A nanobody against a Spiroplasma Dna2/Cas4 domain-containing protein

A surface that mixes hydrocarbon, charge and exposed backbone asks a binder to cover the greasy parts without stranding the polar ones away from water. This was the problem posed by a site of helices, strands and loops on a Dna2/Cas4 domain-containing protein from an unclassified Spiroplasma. The sequence used may represent a single domain.

Target: MENNNAVVVDFKTWKNVELKKIKMAQLQITEYAHLLKANGINVADKGEIWIINENGIERINFKITTKLNLEWQDAKAQFLKNSANFKENIKNGN

Starting nanobody: EVQLVESGGGLVQAGGSLRLSCVASGITISNDLLAWYRQPPGNERDWVATIGTVTIQYADSVKGRFTVSRDNAKNTLYLQMNSLEPEDTATYYCWDNYEDIWGQGTLVTVSS

A model of the two together, with the target as the first chain:
């Protein structure tokens, strides 16, 4: 049963439902869920993507699974690694 | 336990038809974004079709020949495959977006 925890919703206007874009949106929602939790907000272990276009509204519910959290952690680690490389280049006069 | 089980695969001659089924248990899939994928022998898994509550989309290679549908009373996803070609030979998988789970697959072999 759903409780009164917050659910993160992301709105998109994509004409086509592309599964790769859905994965990216799920990672974005997972990050938002973690940021909210870090600020003391109770967040449900699910998210929603609403695709609003000329064909109507497609509501895509998804579970924030252990797998998705691991994928989010991997994506965050790669972003931090890339950011560290950029900062090192600036320090060296690049 | 949440499971997806595909069935309906087999050997069929080119030009023939098959209907694949994907039965879900442990969850209700009636409002889920669902998809069919296929993996030809020795190749990567390719997207075939997607069905949501208002969305139905097909890969260009199957448009006009394949039809995705669902029967919510039976908690089942279907793929009707008509005018089959040898290039359609693959293991077909169903996928549920909500749980991010796959079935075990059902083999379709299209002979010329």
């Amino acid at each position: 049963m759903e409780n009164n925890n917050a659910v993160v919703v992301d709105f998109k206007t994509w004409k086509n439902v592309e599964l790769k874009k859905i994965k990216m949106a799920q990672l974005q929602i997972t990050e938002y869920a973690h940021l909210l939790k870090a600020n003391g907000i109770n967040v449900a272990d699910k998210g929603e993507i609403w695709i609003i276009n000329e064909n109507g509204i497609e509501r895509i519910n998804f579970k924030i699974t252990t797998k998705l959290n691991l994928e989010w952690q991997d994506a965050k680690a790669q972003f931090l690694k890339n950011s560290a490389n950029f900062k090192e280049n600036i320090k060296n006069g690049n | 336990e949440v499971q997806l089980v595909e069935s309906g695969g087999g050997l069929v001659q080119a030009g023939g038809s098959l209907r694949l089924s994907c039965v879900a248990s442990g969850i209700t899939i009636s409002n889920d974004l669902l998809a069919w994928y296929r993996q030809p022998p020795g190749n990567e898994r390719d997207w075939v079709a997607t069905i949501g509550t208002v969305t139905i989309q097909y890969a260009d290679s199957v448009k006009g020949r394949f039809t995705v549908s669902r029967d919510n009373a039976k908690n089942t996803l279907y793929l009707q495959m008509n005018s089959l070609e040898p290039e359609d030979t693959a293991t077909y998988y169903c996928w549920d977006n909500y749980e991010d789970i796959w079935g075990q697959g059902t083999l379709v072999t299209v002979s010329s």

Every structure described here, and every gain, loss or tie, was a computational estimate and not a measurement. Residues are numbered sequentially along each chain, not by an antibody scheme. Each trial edited the running best, initially the starting nanobody, and edits were discarded unless stated otherwise.

Trial 1. The edits were L33I + Y98N. The binder's Leu33, in CDR1, had rested on target Val17 and Ile60. Its Tyr98, in CDR3, had lain along target Asn61, Phe62 and Lys63, sharing a backbone hydrogen bond with the lysine. In terms of predicted binding, the pair was a large step backward from the running best. The variant could not be placed reliably on the target. Altered branching at 33, loss of the aromatic ring at 98, or both could have been responsible.

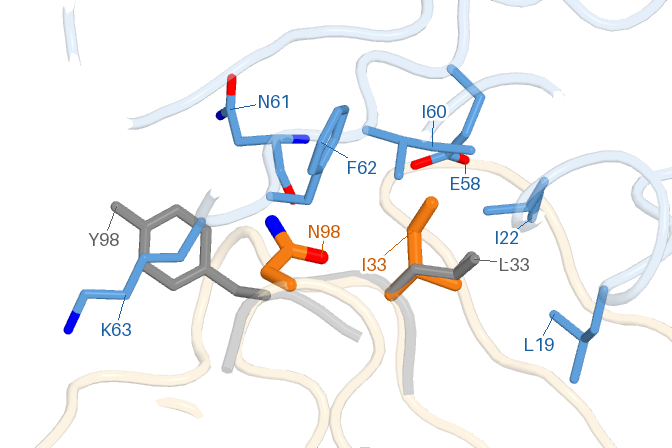
L33I + Y98N, overlaid on the earlier design's pose near target Ile60, Asn61, Phe62 and Lys63, with old side chains gray, new ones orange and target residues blue. These views use one predicted model apiece and draw its polar contacts as dashes; a bond that most other predictions lack is treated as absent in the text.

Trial 2. G52D replaced a CDR2 glycine that had only grazed target Glu58. This edit was expected to weaken the complex greatly. No dependable binding geometry emerged. A plausible cause was repulsion between the new carboxylate and that of Glu58, together with the cost of stripping water from a charge.

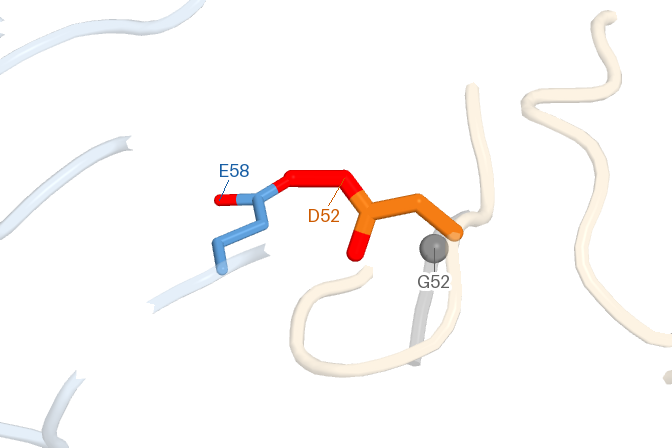
G52D beside target Glu58.

Trial 3. G52R + Q57F + W95Y changed that glycine and two other binder residues. Gln57, in CDR2, had leaned on and hydrogen-bonded to target Asn16 and Val17, while Trp95, in CDR3, had covered target Leu19. Against the running best, the variant was predicted to bind far more weakly. Its orientation was uncertain, and no one edit could be blamed. Phenylalanine lacks glutamine's hydrogen-bonding groups, tyrosine offers less surface than tryptophan, and arginine is costly to bury.

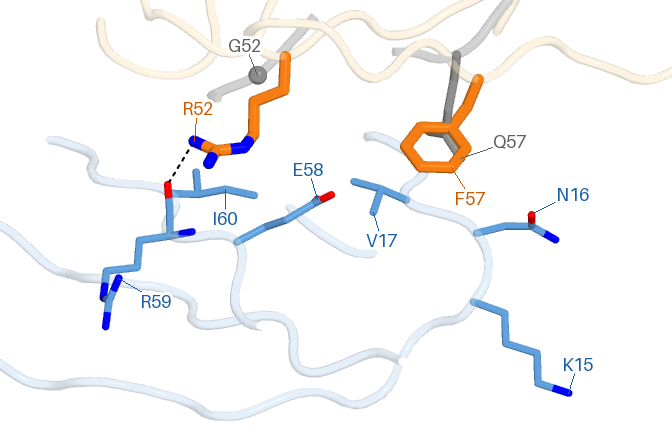
Q57F and G52R near target Asn16, Val17, Glu58 and Ile60.

Trial 4. E99R reversed the charge of a CDR3 glutamate that had formed a salt bridge with target Lys63. In computed binding, the edit was a step backward. The model gave no trustworthy placement, but a positive side chain facing a lysine was a likely source of repulsion.

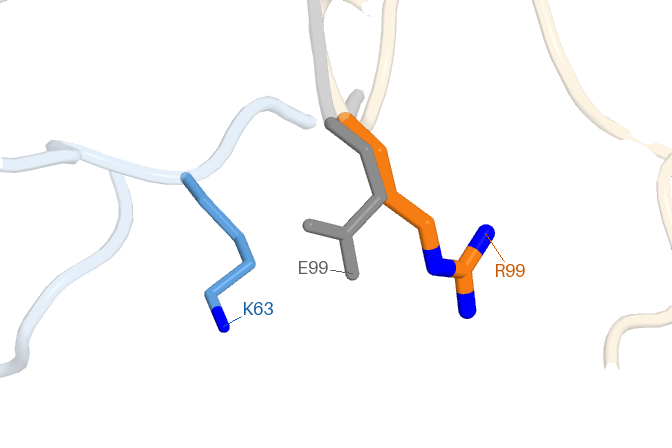
E99R beside target Lys63.

Trial 5. L33I was tried alone, at the leucine that had touched target Val17 and Ile60. The edit was expected to leave the complex much weaker. Again no clear binding arrangement was found. Isoleucine is as hydrophobic as leucine but branches nearer the backbone, so shape was the probable issue. This edit was enough to account for trial 1, leaving the effect of Y98N unknown.

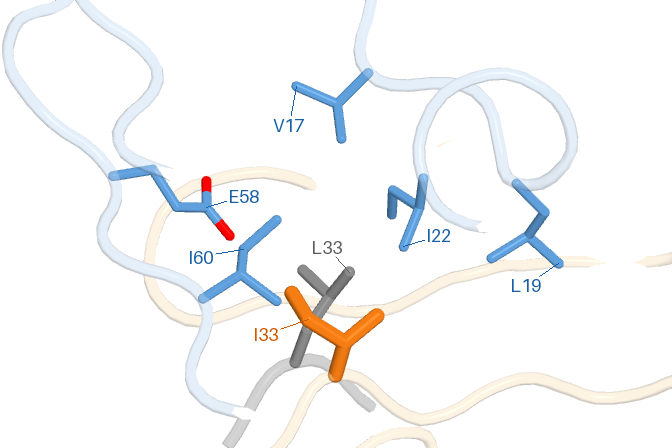
L33I among target Val17, Leu19, Ile22 and Ile60.

Trial 6. The edits were V54I + D100L. The binder's Val54, in CDR2, had met target Glu58 through packing and a backbone hydrogen bond. Its Asp100, in CDR3, had formed salt bridges with target Lys23 and Lys67, though close to the like charge of Glu71. The variant and the running best were predicted to bind about equally. Ile54 kept the Glu58 contacts and reached target Gly56 and Ile57, while Leu100 exchanged the salt bridges for contact with target Leu68. Added packing may have offset the lost attraction, or both edits may have mattered little.

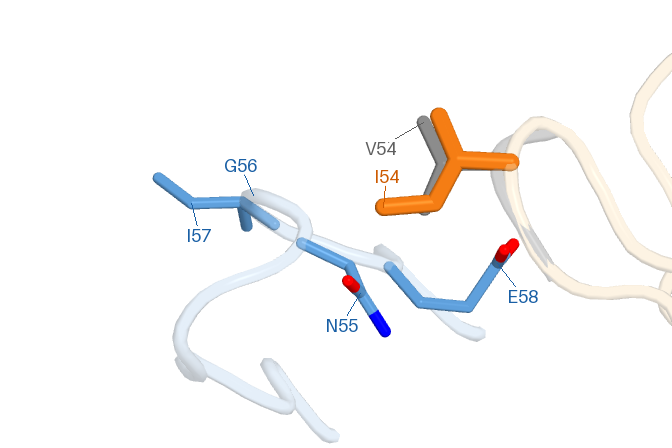
V54I beside target Gly56, Ile57 and Glu58.

Trial 7. A35S + T55S altered the binder's Ala35, in CDR1, which had brushed target Leu19, and Thr55, in CDR2, which had pressed on target Val17 and Glu58 and hydrogen-bonded to the latter. In terms of modelled binding, this was a major setback. The variant had no well-defined position on the target. Serine keeps threonine's hydroxyl but drops its methyl, and at 35 it adds polarity near a leucine. Either change might have spoiled a nonpolar contact.

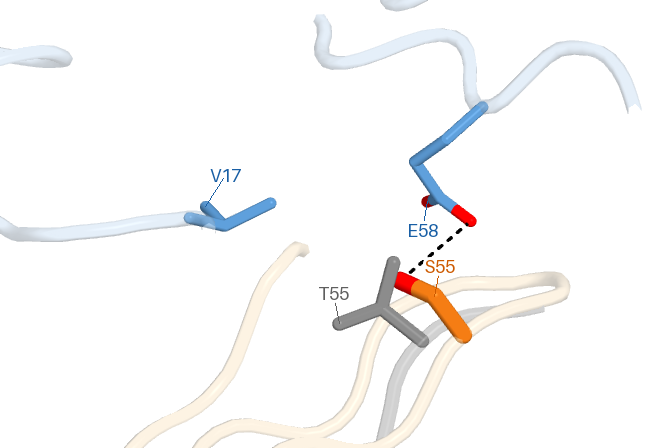
T55S near target Val17 and Glu58.

Trial 8. A35I + T53Y enlarged the same alanine beside target Leu19 and the binder's Thr53, in CDR2, whose backbone and side chain had hydrogen-bonded to target Glu58. These edits were expected to weaken the complex. Ile35 met target Glu18, and Tyr53 kept only the backbone bond. Binder Leu33 and Tyr37 gained contacts, but binder Thr55 left target Val17, and Gln57 lost its bond to target Asn16. The added bulk may have shifted the interface at the expense of existing interactions.

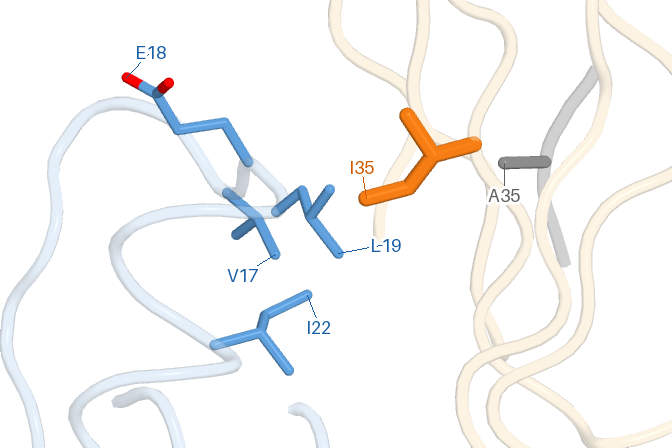
A35I near target Val17, Glu18, Leu19 and Ile22.

Trial 9. V54R + N97Q replaced the binder's valine on target Glu58 and its Asn97, in CDR3, which had hydrogen-bonded to target Gln26. The variant was predicted to bind more weakly than the running best. Arg54 kept the backbone bond but formed no salt bridge with Glu58. Gln97 left Gln26 for target Ile22, Ile60 and the Asn61 backbone. Other contacts rearranged, with binder Leu33 and Thr55 both leaving target Val17, and the new interactions apparently did not repay the losses.

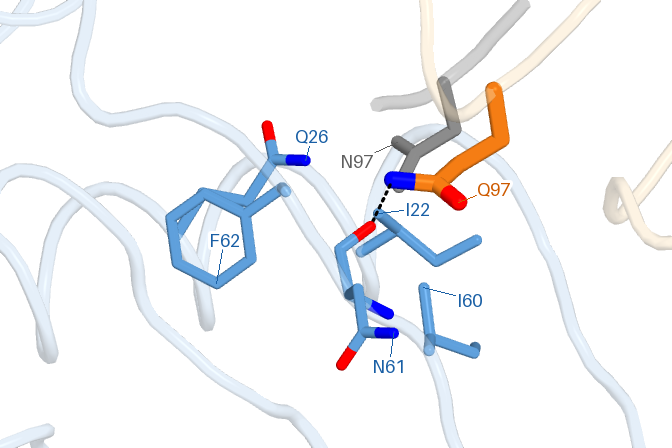
N97Q among target Ile22, Gln26, Ile60 and Asn61.

Trial 10. G52Y put an aromatic ring where the binder's glycine had scarcely reached target Glu58. In terms of predicted binding, the edit was a large improvement over the running best. Tyr52 lay against target Val17, Leu19, Ile22 and Ile60 and hydrogen-bonded to the Leu19 backbone. Binder Leu33 moved from Val17 toward Leu19 and Ile22, while binder Tyr37 lost Leu19 and Gln57 lost its Asn16 bond. The ring probably filled a vacant hydrophobic space, suggesting that charge, more than size, had been aspartate's problem. G52Y was carried forward.

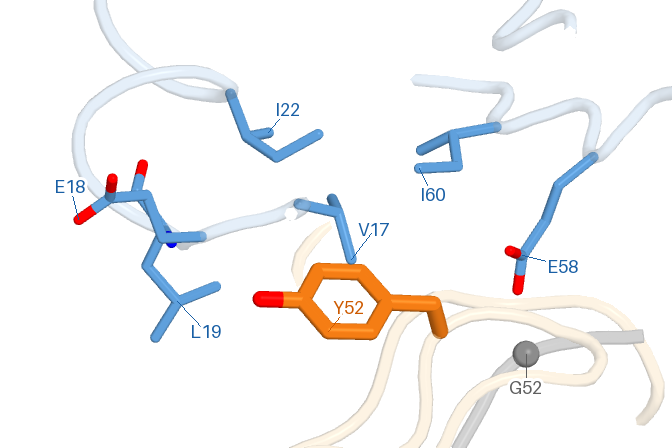
G52Y among target Val17, Leu19, Ile22 and Ile60.

Trial 11. E99Q + D100R changed the acidic pair in CDR3, where Glu99 had paired with target Lys63 and Asp100 with target Lys67, near Glu71. The edits were expected to weaken the complex severely. No reliable bound structure was obtained. Removing both negative charges and adding a positive one probably suited this lysine-rich surface poorly, although the two effects were not separated.

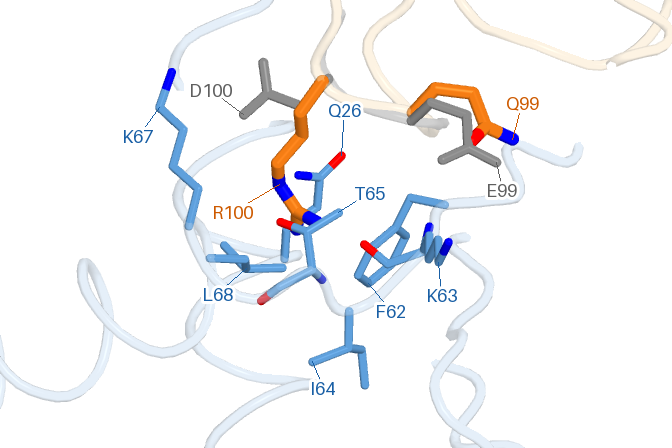
E99Q + D100R, overlaid on the earlier design's pose near target Lys63, Thr65, Lys67 and Leu68.

Trial 12. L33R substituted the binder leucine that now sat against target Leu19, Ile22 and Ile60. Compared with the running best, the variant was computed to bind much more weakly. Its placement was unresolved. A charged guanidinium group would presumably have found little compensation for lost water among these hydrocarbon side chains.

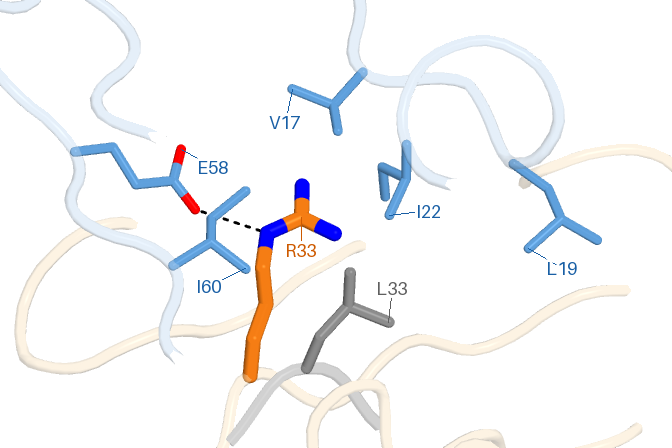
L33R among target Leu19, Ile22, Glu58 and Ile60.

Trial 13. The edits were V54I + E99L. The binder's Val54 had held a backbone hydrogen bond to target Glu58, and Glu99 its salt bridge to target Lys63. For predicted binding, the pair was an improvement. Ile54 kept the bond and nestled against target Gly56 and Glu58, while Leu99 lay against Lys63, whose long side chain is largely hydrocarbon. Binder Thr53 gained a bond to the target Arg59 backbone, and Tyr52 lost target Ile22. Nonpolar contact seemed able to replace the salt bridge, though neither edit was tested alone. Both were carried forward.

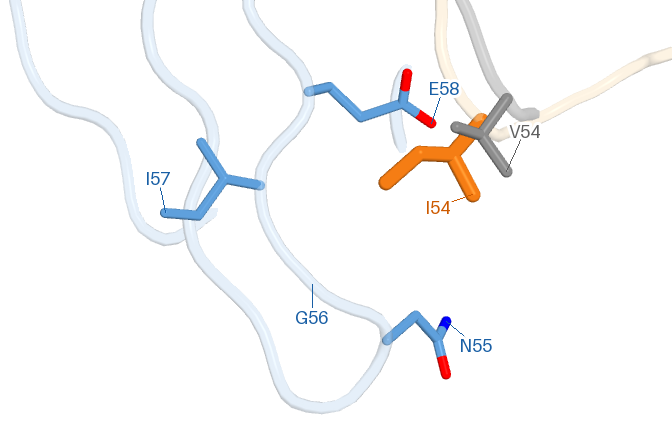
V54I beside target Asn55, Gly56, Ile57 and Glu58.

Trial 14. T53Q lengthened a binder residue that had hydrogen-bonded to target Glu58 and to the backbone of Arg59. The edit was expected to weaken the complex. Gln53 touched both residues and kept the Arg59 bond, but lost the bonds to Glu58. Binder Ile54 also lost its packing on target Gly56 and Glu58. In this setting the shorter threonine probably held CDR2 better against the target strand.

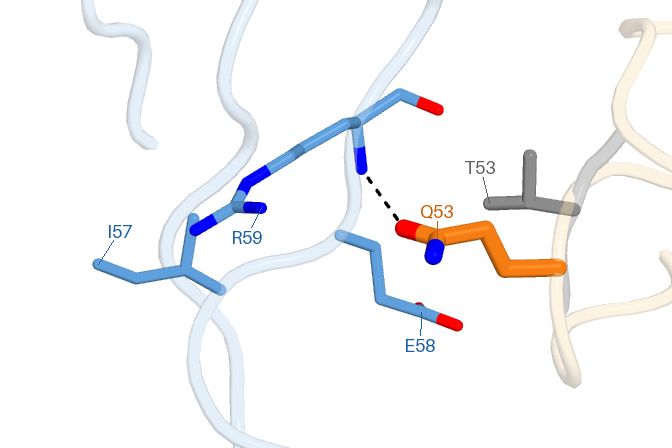
T53Q beside target Ile57, Glu58 and Arg59.

Trial 15. T50I + Y52A + T53Q remodelled CDR2. The binder's Thr50 had lightly touched target Leu19, Tyr52 had covered target Val17, Leu19 and Ile60 and bonded to the Leu19 backbone, and Thr53 had bonded to target Glu58 and Arg59. The variant was predicted to bind more tightly than the running best. Ile50 now met Leu19, as did binder Tyr37, Trp47 and Trp95. Ala52 touched Glu58, Gln53 made a backbone bond to it, and Ile54 left target Gly56. Removing the ring may have let these other residues close around Leu19, but no edit could be credited individually. All three were carried forward, including one that had been unfavorable alone.

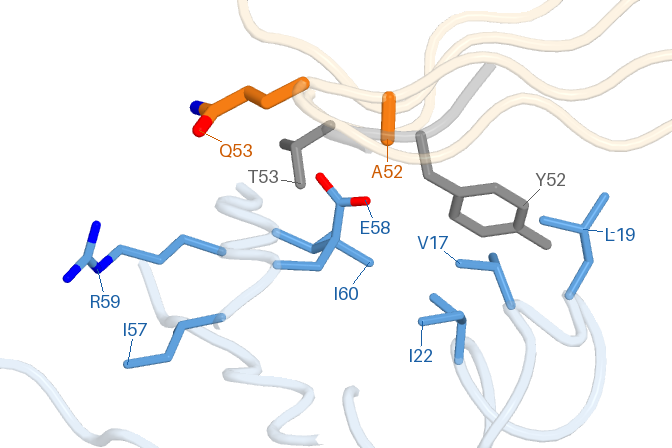
Y52A and T53Q near target Val17, Leu19, Glu58 and Ile60.

Trial 16. L33I was tried in this new setting, where the binder's leucine touched target Val17, Leu19, Ile22 and Ile60. In terms of computed binding, it was a long step backward. Ile33 retained contact only with Ile60. This supported the earlier inference that leucine's shape let it reach across the patch as its isomer could not.

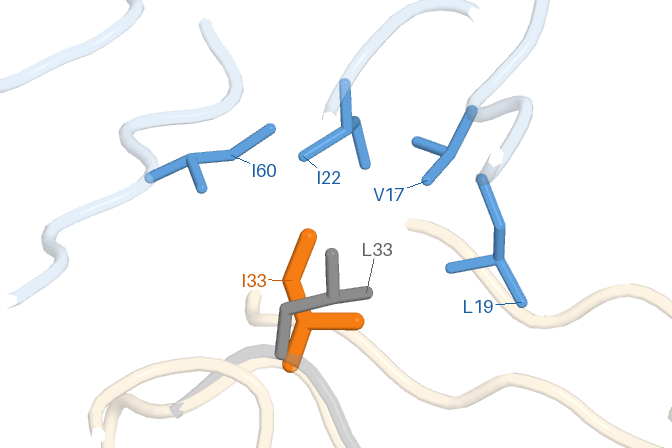
L33I among target Val17, Leu19, Ile22 and Ile60.

Trial 17. Y98W + L99P changed the binder tyrosine lying along target Asn61, Phe62 and Lys63, with its backbone bond to Lys63, and the leucine resting on that lysine. The edits were expected to weaken the complex substantially. Trp98 kept the packing and reached target Lys46 but lost the backbone bond, and Pro99 made no persistent contact. Some hydrogen bonds appeared elsewhere, while binder Asp100 lost its salt bridge to target Lys23. Proline's constrained backbone may have distorted CDR3, although the larger ring could also have contributed.

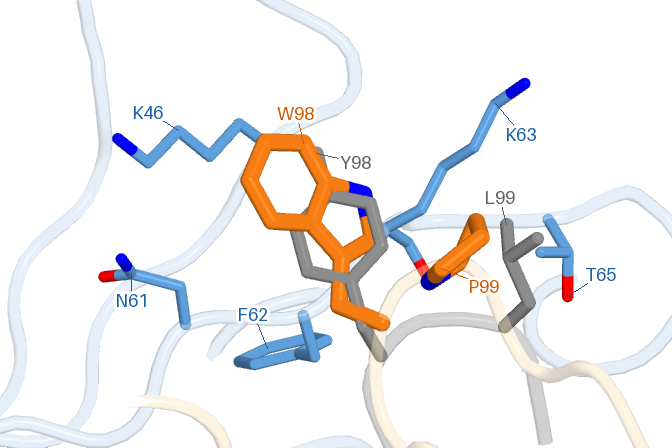
Y98W + L99P near target Lys46, Asn61, Phe62 and Lys63.

The best design overall came from trial 15 and differed from the start by T50I + G52A + T53Q + V54I + E99L. It was predicted to bind far better than the starting nanobody, with a confidently modelled interface.

Final nanobody: EVQLVESGGGLVQAGGSLRLSCVASGITISNDLLAWYRQPPGNERDWVAIIAQITIQYADSVKGRFTVSRDNAKNTLYLQMNSLEPEDTATYYCWDNYLDIWGQGTLVTVSS

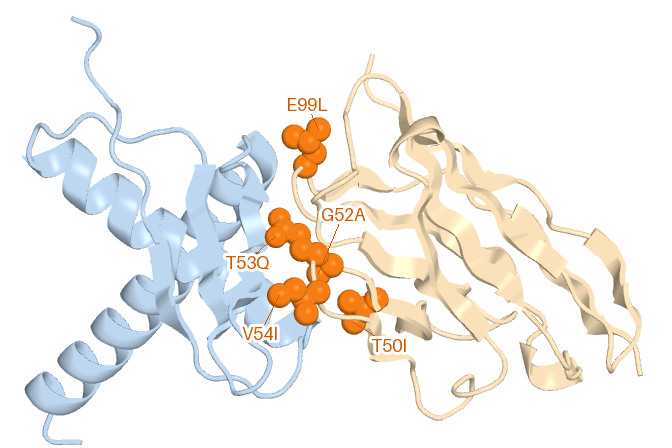
The final complex, with the target pale blue, the binder pale orange and side chains that differ from the start as orange spheres.

The predictions favored, above all, well-fitted nonpolar cover for target Val17, Leu19, Ile22 and Ile60. This meant leucine at binder position 33, with either tyrosine at 52 or the combination of Ile50, Ala52 and Gln53, in which binder Tyr37, Trp47 and Trp95 also met Leu19. Along the target strand, the favored designs kept backbone hydrogen bonds from binder positions 53 to 55 to Glu58, with isoleucine at 54 and threonine at 55. They also retained binder Gln57 against target Val17, Asn97 against Gln26, and Tyr98 along Asn61 to Lys63. Facing the target's lysines, acidic or leucine side chains were tolerated at 99 and 100, with Leu99 and Asp100 in the best design.

The predictions disfavored isoleucine or arginine at 33, aspartate at 52 and arginine at 99. Arginine at 52, 54 or 100, serine at 55 and proline at 99 also warranted caution, though each appeared only alongside other edits.